An arginine flanked by a phenylalanine and a tyrosine marks this site on bacterial galactose oxidase. It lies on a target strand that pairs with the first strand of an 86-residue minibinder.

Target sequence, possibly a single domain: MTDSAPWTPRAGGIVVSKGKYMYMLGGEDGFTCDSGDRCPPYYNDVWRSKNGKRWELLTADAGWAPRPGHQCEVLFGSCVCFGGFGLSTNPQDPFAVANPIDVWVNKNGRTWKQLSGPAEQPWNAQSPEDIKYDLAAFPVYFANGRFQPSIFTFGGDRETFDPFDPIGFTKVDNDVWQFRYDWDWWRR

Starting binder: MKLEIEKLPSFNDEDEEYQFLSGTAEQLSDEEMLVIWKQKDKKTGEIYSFVLLLTEQEEGEPDILNLVVIDSSGNVYTETEEFDLN

Folding the sequences together gives this model.
């Protein structure tokens, strides 16, 4: 159909722009598998377009675990992706929340590098349960009245939806974090 | 250059040494990012103009950052460095 993108219907994907292109990354088509099997309909394909009508598949598998509700931001030509929602791969607890702790970077949507091991999130996460999904983020070159290239994050969701977790339905945040690029440059 | 985590600072966060005057950032092409800004030294009144150009190279190569700083007397200072998040 000419009024539909070629990628599967999804929620919780992120779109970023770089140069003349927009890029669609990740998302989901459901929370869990219908049969209760561990196979959530989460995505890690990457698509790009100049106009939102015609889309090119750049990769069917970006290398990071499929995830919805993650964030990606472009600053200095590099797309940095972090956060998002995930379920445990432990077959004894397949519906436990296990949000992705990894941070990934790319420049072209095709080849992705994981930054470090358990990655530093913009909000100083201490464990997988501190990883946020459905958060807002915004890249800037100027902040605090100066040149200060940064990714800001705003709030986010850490709910587990576990009725035996005392905060499983209340972990929705209102904090703001500045993920500042370490820039040791010219000074007079 | 590396990424650092920093919680949003307190609202007493004005730069004590410099006053920001203006700035723009523009993606010039798929491979070039331009950032231009001006700031004033609060003690001397000196106005500095900054031009920063990021140029992407082939995959696997670090980006190139070129910085030009121009002071109010017209003196020009330049720096070049590599940029990679890994």

Every structure and outcome here is computed, and no affinity has been measured. Each variant is compared with the reference, meaning the best design so far, which at first is the starting binder. Edits always refer to binder positions.

F20L changes a phenylalanine on strand 2 that rests against target Phe142, Gly145 and Arg146. The prediction for F20L is affinity-enhancing. Leucine keeps those neighbours and adds a backbone hydrogen bond to Gly145, perhaps because a smaller side chain lets the main chains approach. This variant becomes the reference.

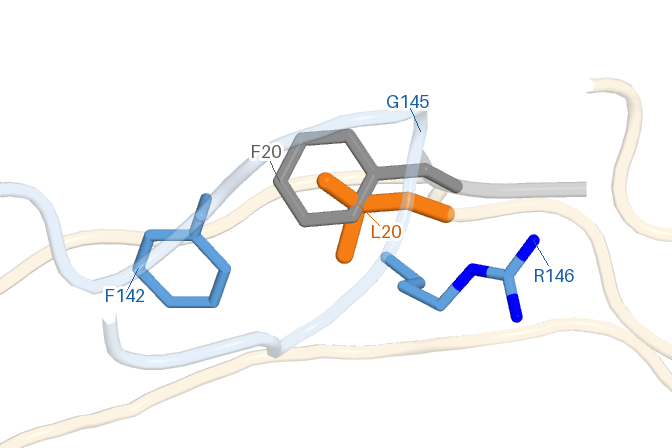
F20L beside target Phe142, Gly145 and Arg146, with the old side chain gray, the new one orange and target residues blue. The close-ups each come from a single predicted structure, whose polar contacts are dashed; the text goes by what most predictions agree on, which may be fewer bonds.

E79R reverses the charge of a strand 6 glutamate that touches target Trp185 and Trp186. With this edit, the target is predicted to find an essentially unchanged partner. Arginine hydrogen-bonds to the Trp185 backbone, but it and binder Leu67 and Val69 lose Trp186, so gains and losses may cancel. The reference stays.

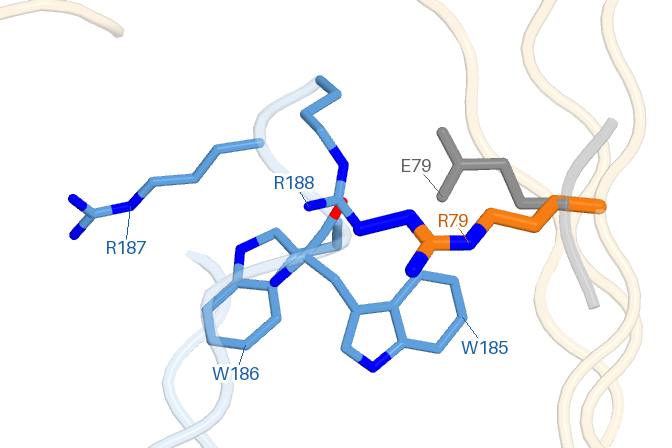
E79R with target Trp185, Trp186, Arg187 and Arg188.

L20Q puts an amide in place of the leucine against target Phe142, Gly145 and Arg146. Here's what it does in the model: it lowers affinity. Glutamine keeps the contacts and even adds a hydrogen bond to the Arg146 backbone. That probably fails to repay the cost of taking a polar group out of water beside Phe142.

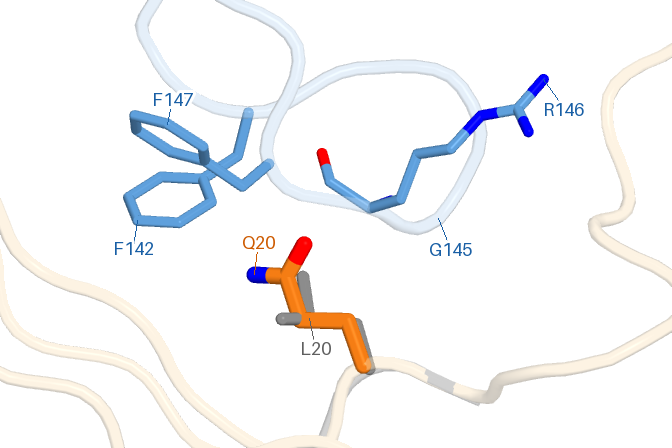
L20Q with target Phe142, Gly145, Arg146 and Phe147.

L8Q, E59D and L67I come together. Leu8, just past strand 1, contacts target Phe152 and Val176; loop residue Glu59 hydrogen-bonds to target Thr111; and Leu67 on strand 5 meets target Trp185 and Trp186. The set is computed to be affinity-reducing. The pose shifts, Gln8 keeps only its backbone bond to Val176, Asp59 loses Thr111 and Ile67 loses Trp185. Any of these could contribute.

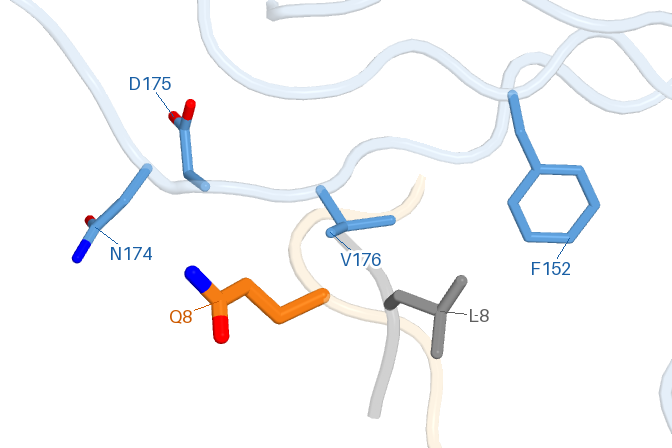
L8Q with target Phe152, Asp175 and Val176.

E4D shortens a strand 1 glutamate that makes a backbone bond and a salt bridge with target Arg180, close to the like charge of target Asp182. The target should find this a looser partner, by prediction. The pose shifts and Asp4 has no lasting contact. Aspartate's shorter reach and poor fit to strands may unsettle the pairing.

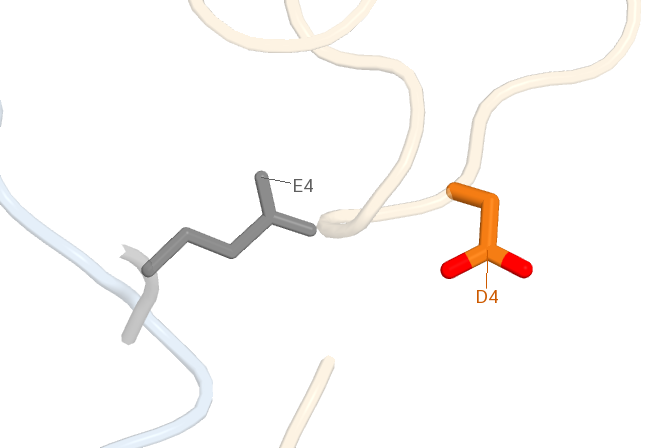
E4D, with the old binder laid onto the new pose and no target residue near enough to draw.

W37L trims a strand 3 tryptophan lying against target Phe142 and Phe147. This lowers predicted affinity. Leucine retains Phe147 and reaches target Trp185 but loses Phe142, suggesting that the broad indole is better at spanning both rings.

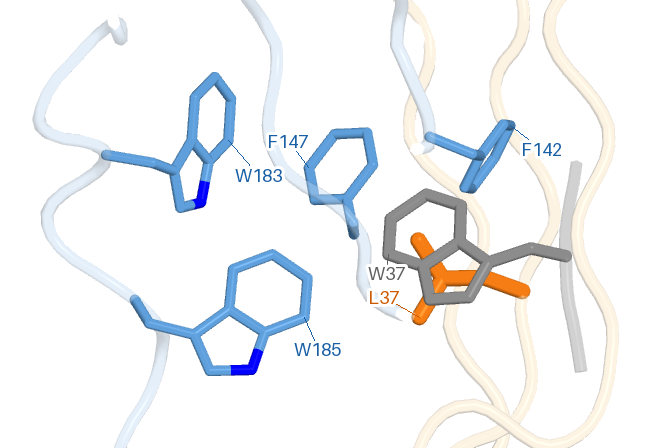
W37L with target Phe142, Phe147, Trp183 and Trp185.

L8Y, A25V and L54K alter the leucine by target Phe152 and Val176, a strand 2 alanine on target Tyr141, and a strand 4 leucine on target Phe76. The computed verdict is affinity-enhancing. Tyr8 shows only the backbone bond to Val176 in this model, Val25 adds target Phe142, and Lys54 stays against Phe76 while hydrogen-bonding to its backbone. Either addition could help, but no edit is isolated. All three enter the reference.

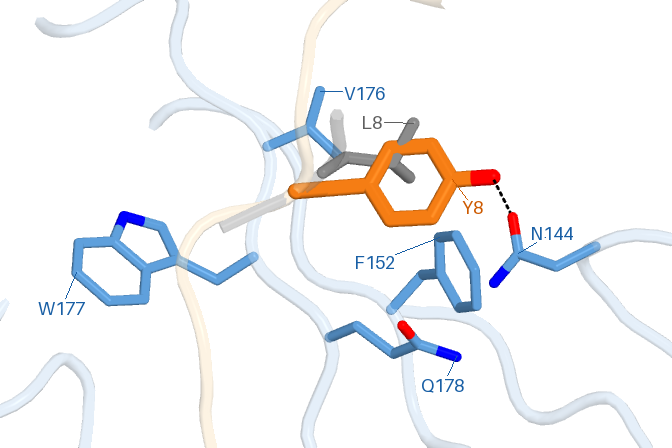
L8Y with target Asn144, Phe152, Val176, Trp177 and Gln178.

E4I removes the charge of the glutamate beside target Arg180 and Asp182. With isoleucine there, the target is expected to find a tighter partner. The salt bridge goes, but Ile4 keeps the backbone bond and lies against both residues. A beta-branched side chain suits a strand, and relief of repulsion from Asp182 probably helps too. E4I is carried forward.

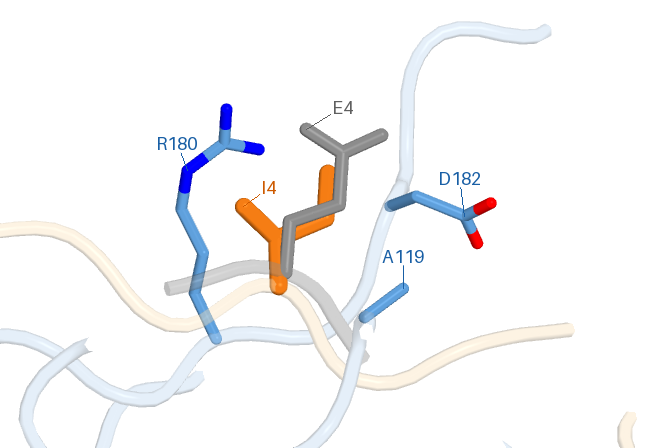
E4I with target Ala119, Arg180 and Asp182.

I4R, Q39L and E59D change that isoleucine, a strand 3 glutamine touching target Arg146, and the loop glutamate now bonded to target Asn108. Together they lower modelled affinity. Arg4 forms a salt bridge with target Asp182 but sits near the positive Arg180, Leu39 loses Arg146, and Asp59 keeps its bond. Charge repulsion and lost packing are both plausible causes.

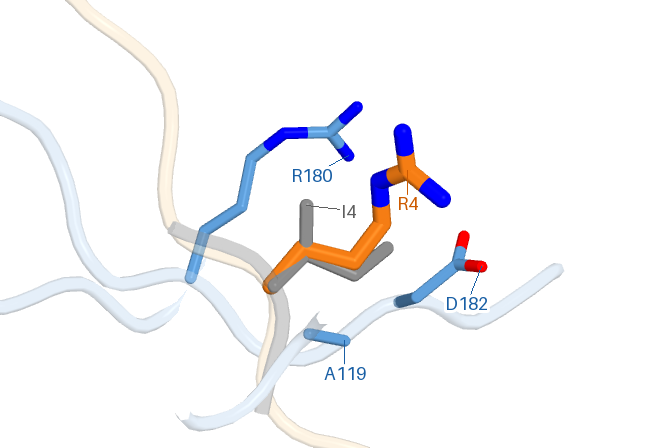
I4R with target Ala119, Arg180 and Asp182.

E14S, T24S and F83L span the binder. Helix residue Glu14 bonds to target Arg146 and Arg187, Thr24 on strand 2 grazes target Phe142, and Phe83 on strand 6 meets target Phe76 and Tyr181. The prediction is affinity-reducing. Ser14 holds no stable contact, while Ser24 and Leu83 keep the same neighbours. The lost Arg187 salt bridge or the smaller surface at position 83 may be responsible.

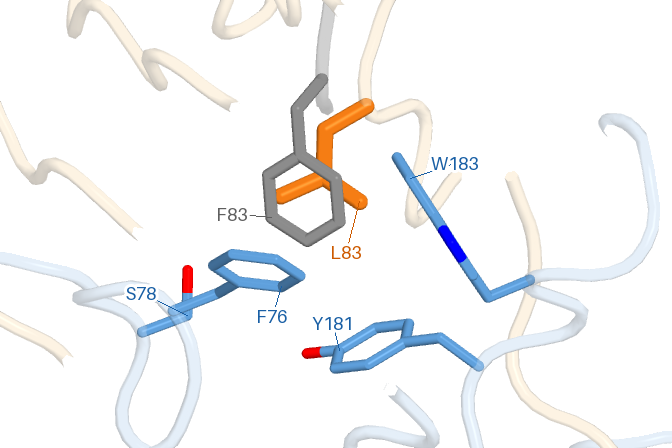
F83L with target Phe76, Tyr181 and Trp183.

K7Y replaces a strand 1 lysine lying along target Trp177. The target is predicted to find this binder a looser partner. Tyrosine keeps Trp177 and also touches target Asp175. Lysine's positive charge may suit the tryptophan ring and nearby acid better, although no salt bridge is modelled.

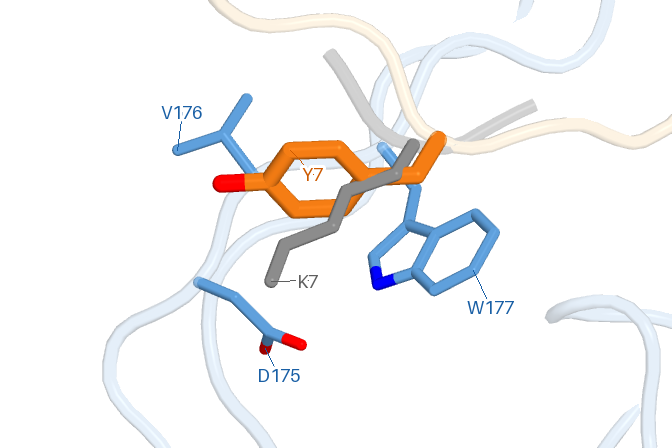
K7Y with target Asp175, Val176 and Trp177.

K2T, L52F and L85I involve a lysine backbone-bonded to target Asp182, a strand 4 leucine on target Phe76 and Phe147, and a tail leucine contacting target Val105, Tyr181 and Lys113. This combination is computed as affinity-reducing. Thr2 keeps its bond, Phe52 adds target Trp183 and Trp185, and Ile85 gains target Leu115 but loses the backbone bond to Lys113. Binder Leu3 and Tyr8 also lose packing, which may outweigh the gains.

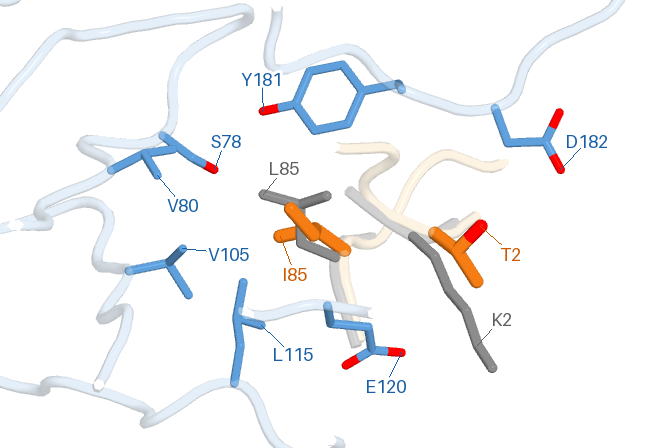
L85I and K2T with target Val105, Leu115, Tyr181 and Asp182.

K7Q, L65A and L67M change the lysine on target Trp177 and two strand 5 leucines: Leu65 against target Phe76 and Trp183, and Leu67 brushing target Trp185. Their predicted effect is to lower affinity. Gln7 keeps Trp177, while Ala65 and Met67 touch only Trp185. Losing the leucine's packing at 65 or the charge at 7 could explain it.

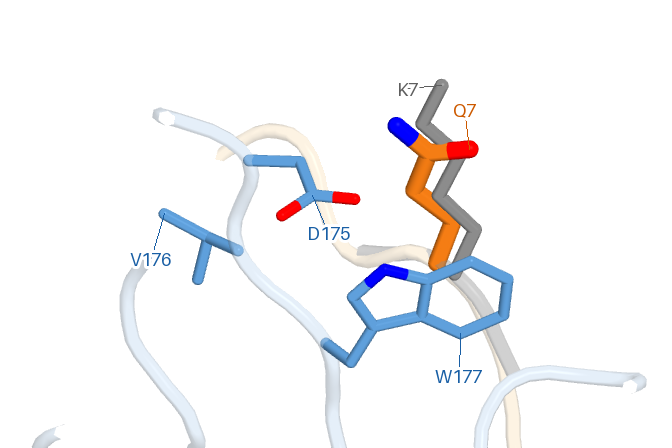
K7Q with target Asp175, Val176 and Trp177.

F50I removes a strand 4 ring that contacts target Trp186. In the model, the target finds about the same partner as before. Ile50 makes no persistent contact, so the ring seems dispensable here. The reference keeps Phe50.

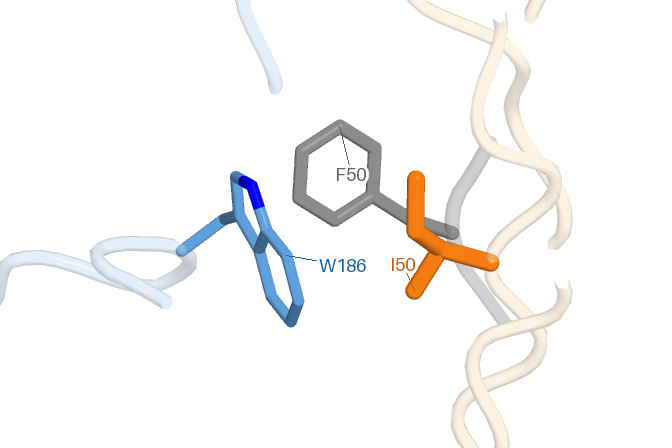
F50I with target Trp186.

I4Y, Y8Q and E14S revisit the isoleucine on target Arg180 and Asp182, the glutamate on target Arg146 and Arg187, and Tyr8. In the current reference, that tyrosine hydrogen-bonds to target Asn144 and lies against Phe152, Val176, Trp177 and Gln178. The edits lower computed affinity. Tyr4 preserves the contacts at its position, but Gln8 keeps just Phe152 and Val176, and Ser14 loses its bonds. The latter two are plausible, unproven causes.

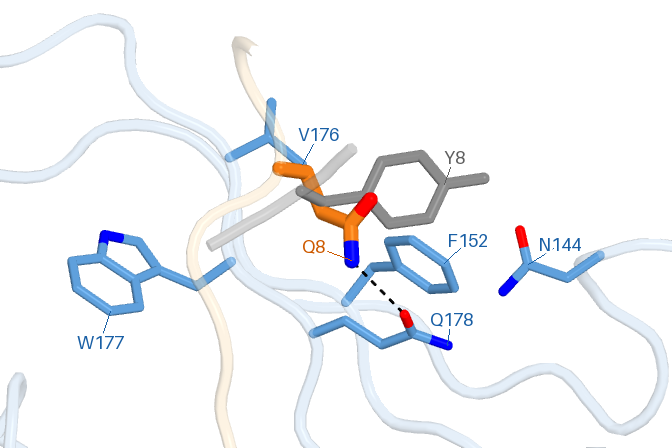
Y8Q with target Asn144, Phe152, Val176, Trp177 and Gln178.

M1L, Y8L and W37F alter the terminal methionine on target Tyr181, Asp182 and Trp183, that same tyrosine, and the tryptophan on target Phe142 and Phe147. The predicted label is affinity-reducing. Leu1 loses Tyr181, Leu8 loses target Asn144 and Trp177, and Phe37 keeps both rings while adding target Trp185. Thinner contact at both ends of strand 1 may be the cost.

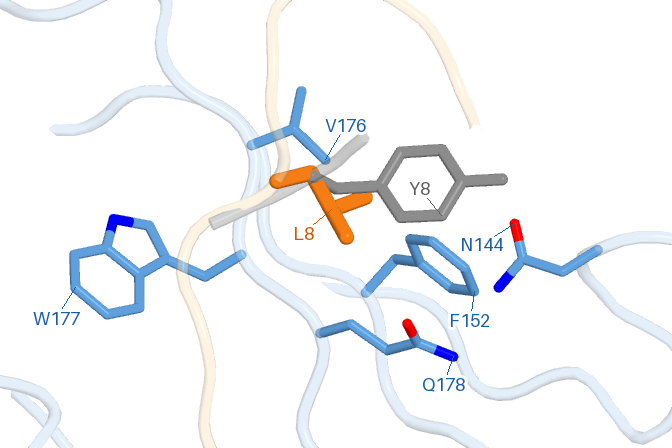
Y8L with target Asn144, Phe152, Val176, Trp177 and Gln178.

K2D, I4M and L85F change the residues backbone-bonded to target Asp182, Arg180 and Lys113, respectively. The target is predicted to find a far looser partner. Asp2 and Met4 keep their contacts, while Phe85 adds target Ser78 and Leu115 but drops the Lys113 bond. An acid near Asp182 and lost branching at position 4 might contribute, but the contacts don't explain so large a fall.

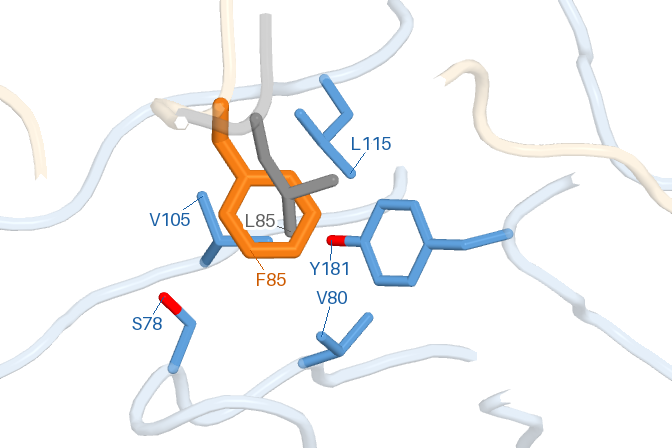
L85F with target Ser78, Val105, Leu115 and Tyr181.

K7M swaps the lysine on target Trp177 for an uncharged chain of similar length. It lowers predicted affinity. Methionine still touches Trp177, which again hints that the charge matters, though binder Asp15 also loses its salt bridge to target Arg146.

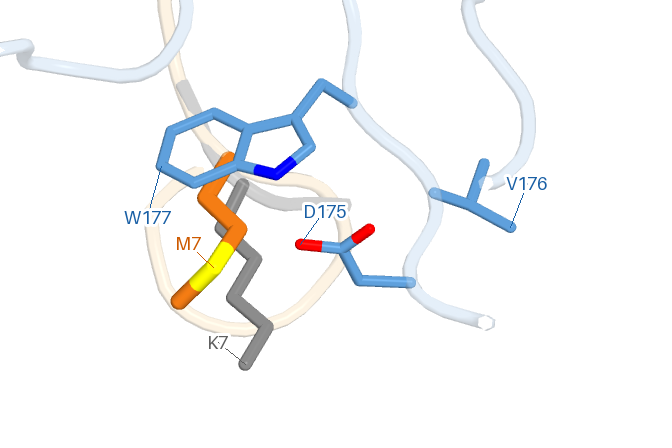
K7M with target Asp175, Val176 and Trp177.

The best design overall carries E4I, L8Y, F20L, A25V and L54K. It ranks far above the start, and its interface is predicted with confidence.

Final binder: MKLIIEKYPSFNDEDEEYQLLSGTVEQLSDEEMLVIWKQKDKKTGEIYSFVLLKTEQEEGEPDILNLVVIDSSGNVYTETEEFDLN

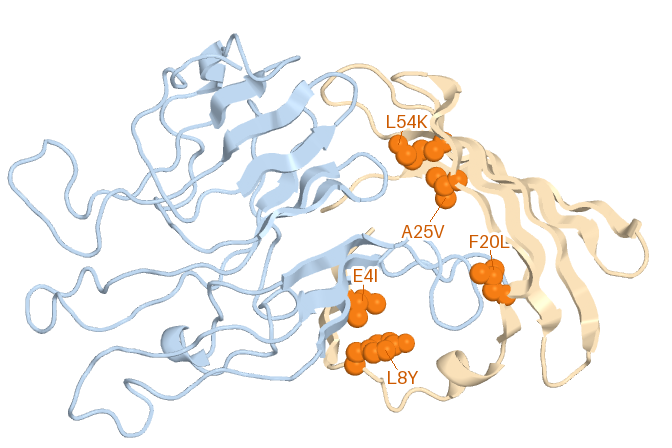
The whole final complex, with the target pale blue, the binder pale orange and side chains that differ from the start as orange spheres.

The predictions favor a binder whose N-terminal stretch pairs with the target backbone from Val176 to Asp182. Along it, they prefer isoleucine at position 4, between opposite target charges, and lysine at 7 beside target Trp177. Tyrosine at 8 is also favored, though it is only ever compared alongside other edits.

Over target Phe142 and Phe147, they favor a compact hydrophobic leucine at 20 and a broad tryptophan at 37. Binder Val25, Lys54, Leu65, Phe83 and Leu85 cover further aromatic surface, and Glu14 and Asp15 pair with target arginines, but their individual contributions are untested. Positions 50 and 79 tolerate the edits tried.

The predictions argue against aspartate at 4, a neutral residue at 7, glutamine at 20 and shrinking 37 to leucine. An extra hydrogen bond or a bulkier side chain does not by itself raise predicted affinity for this target.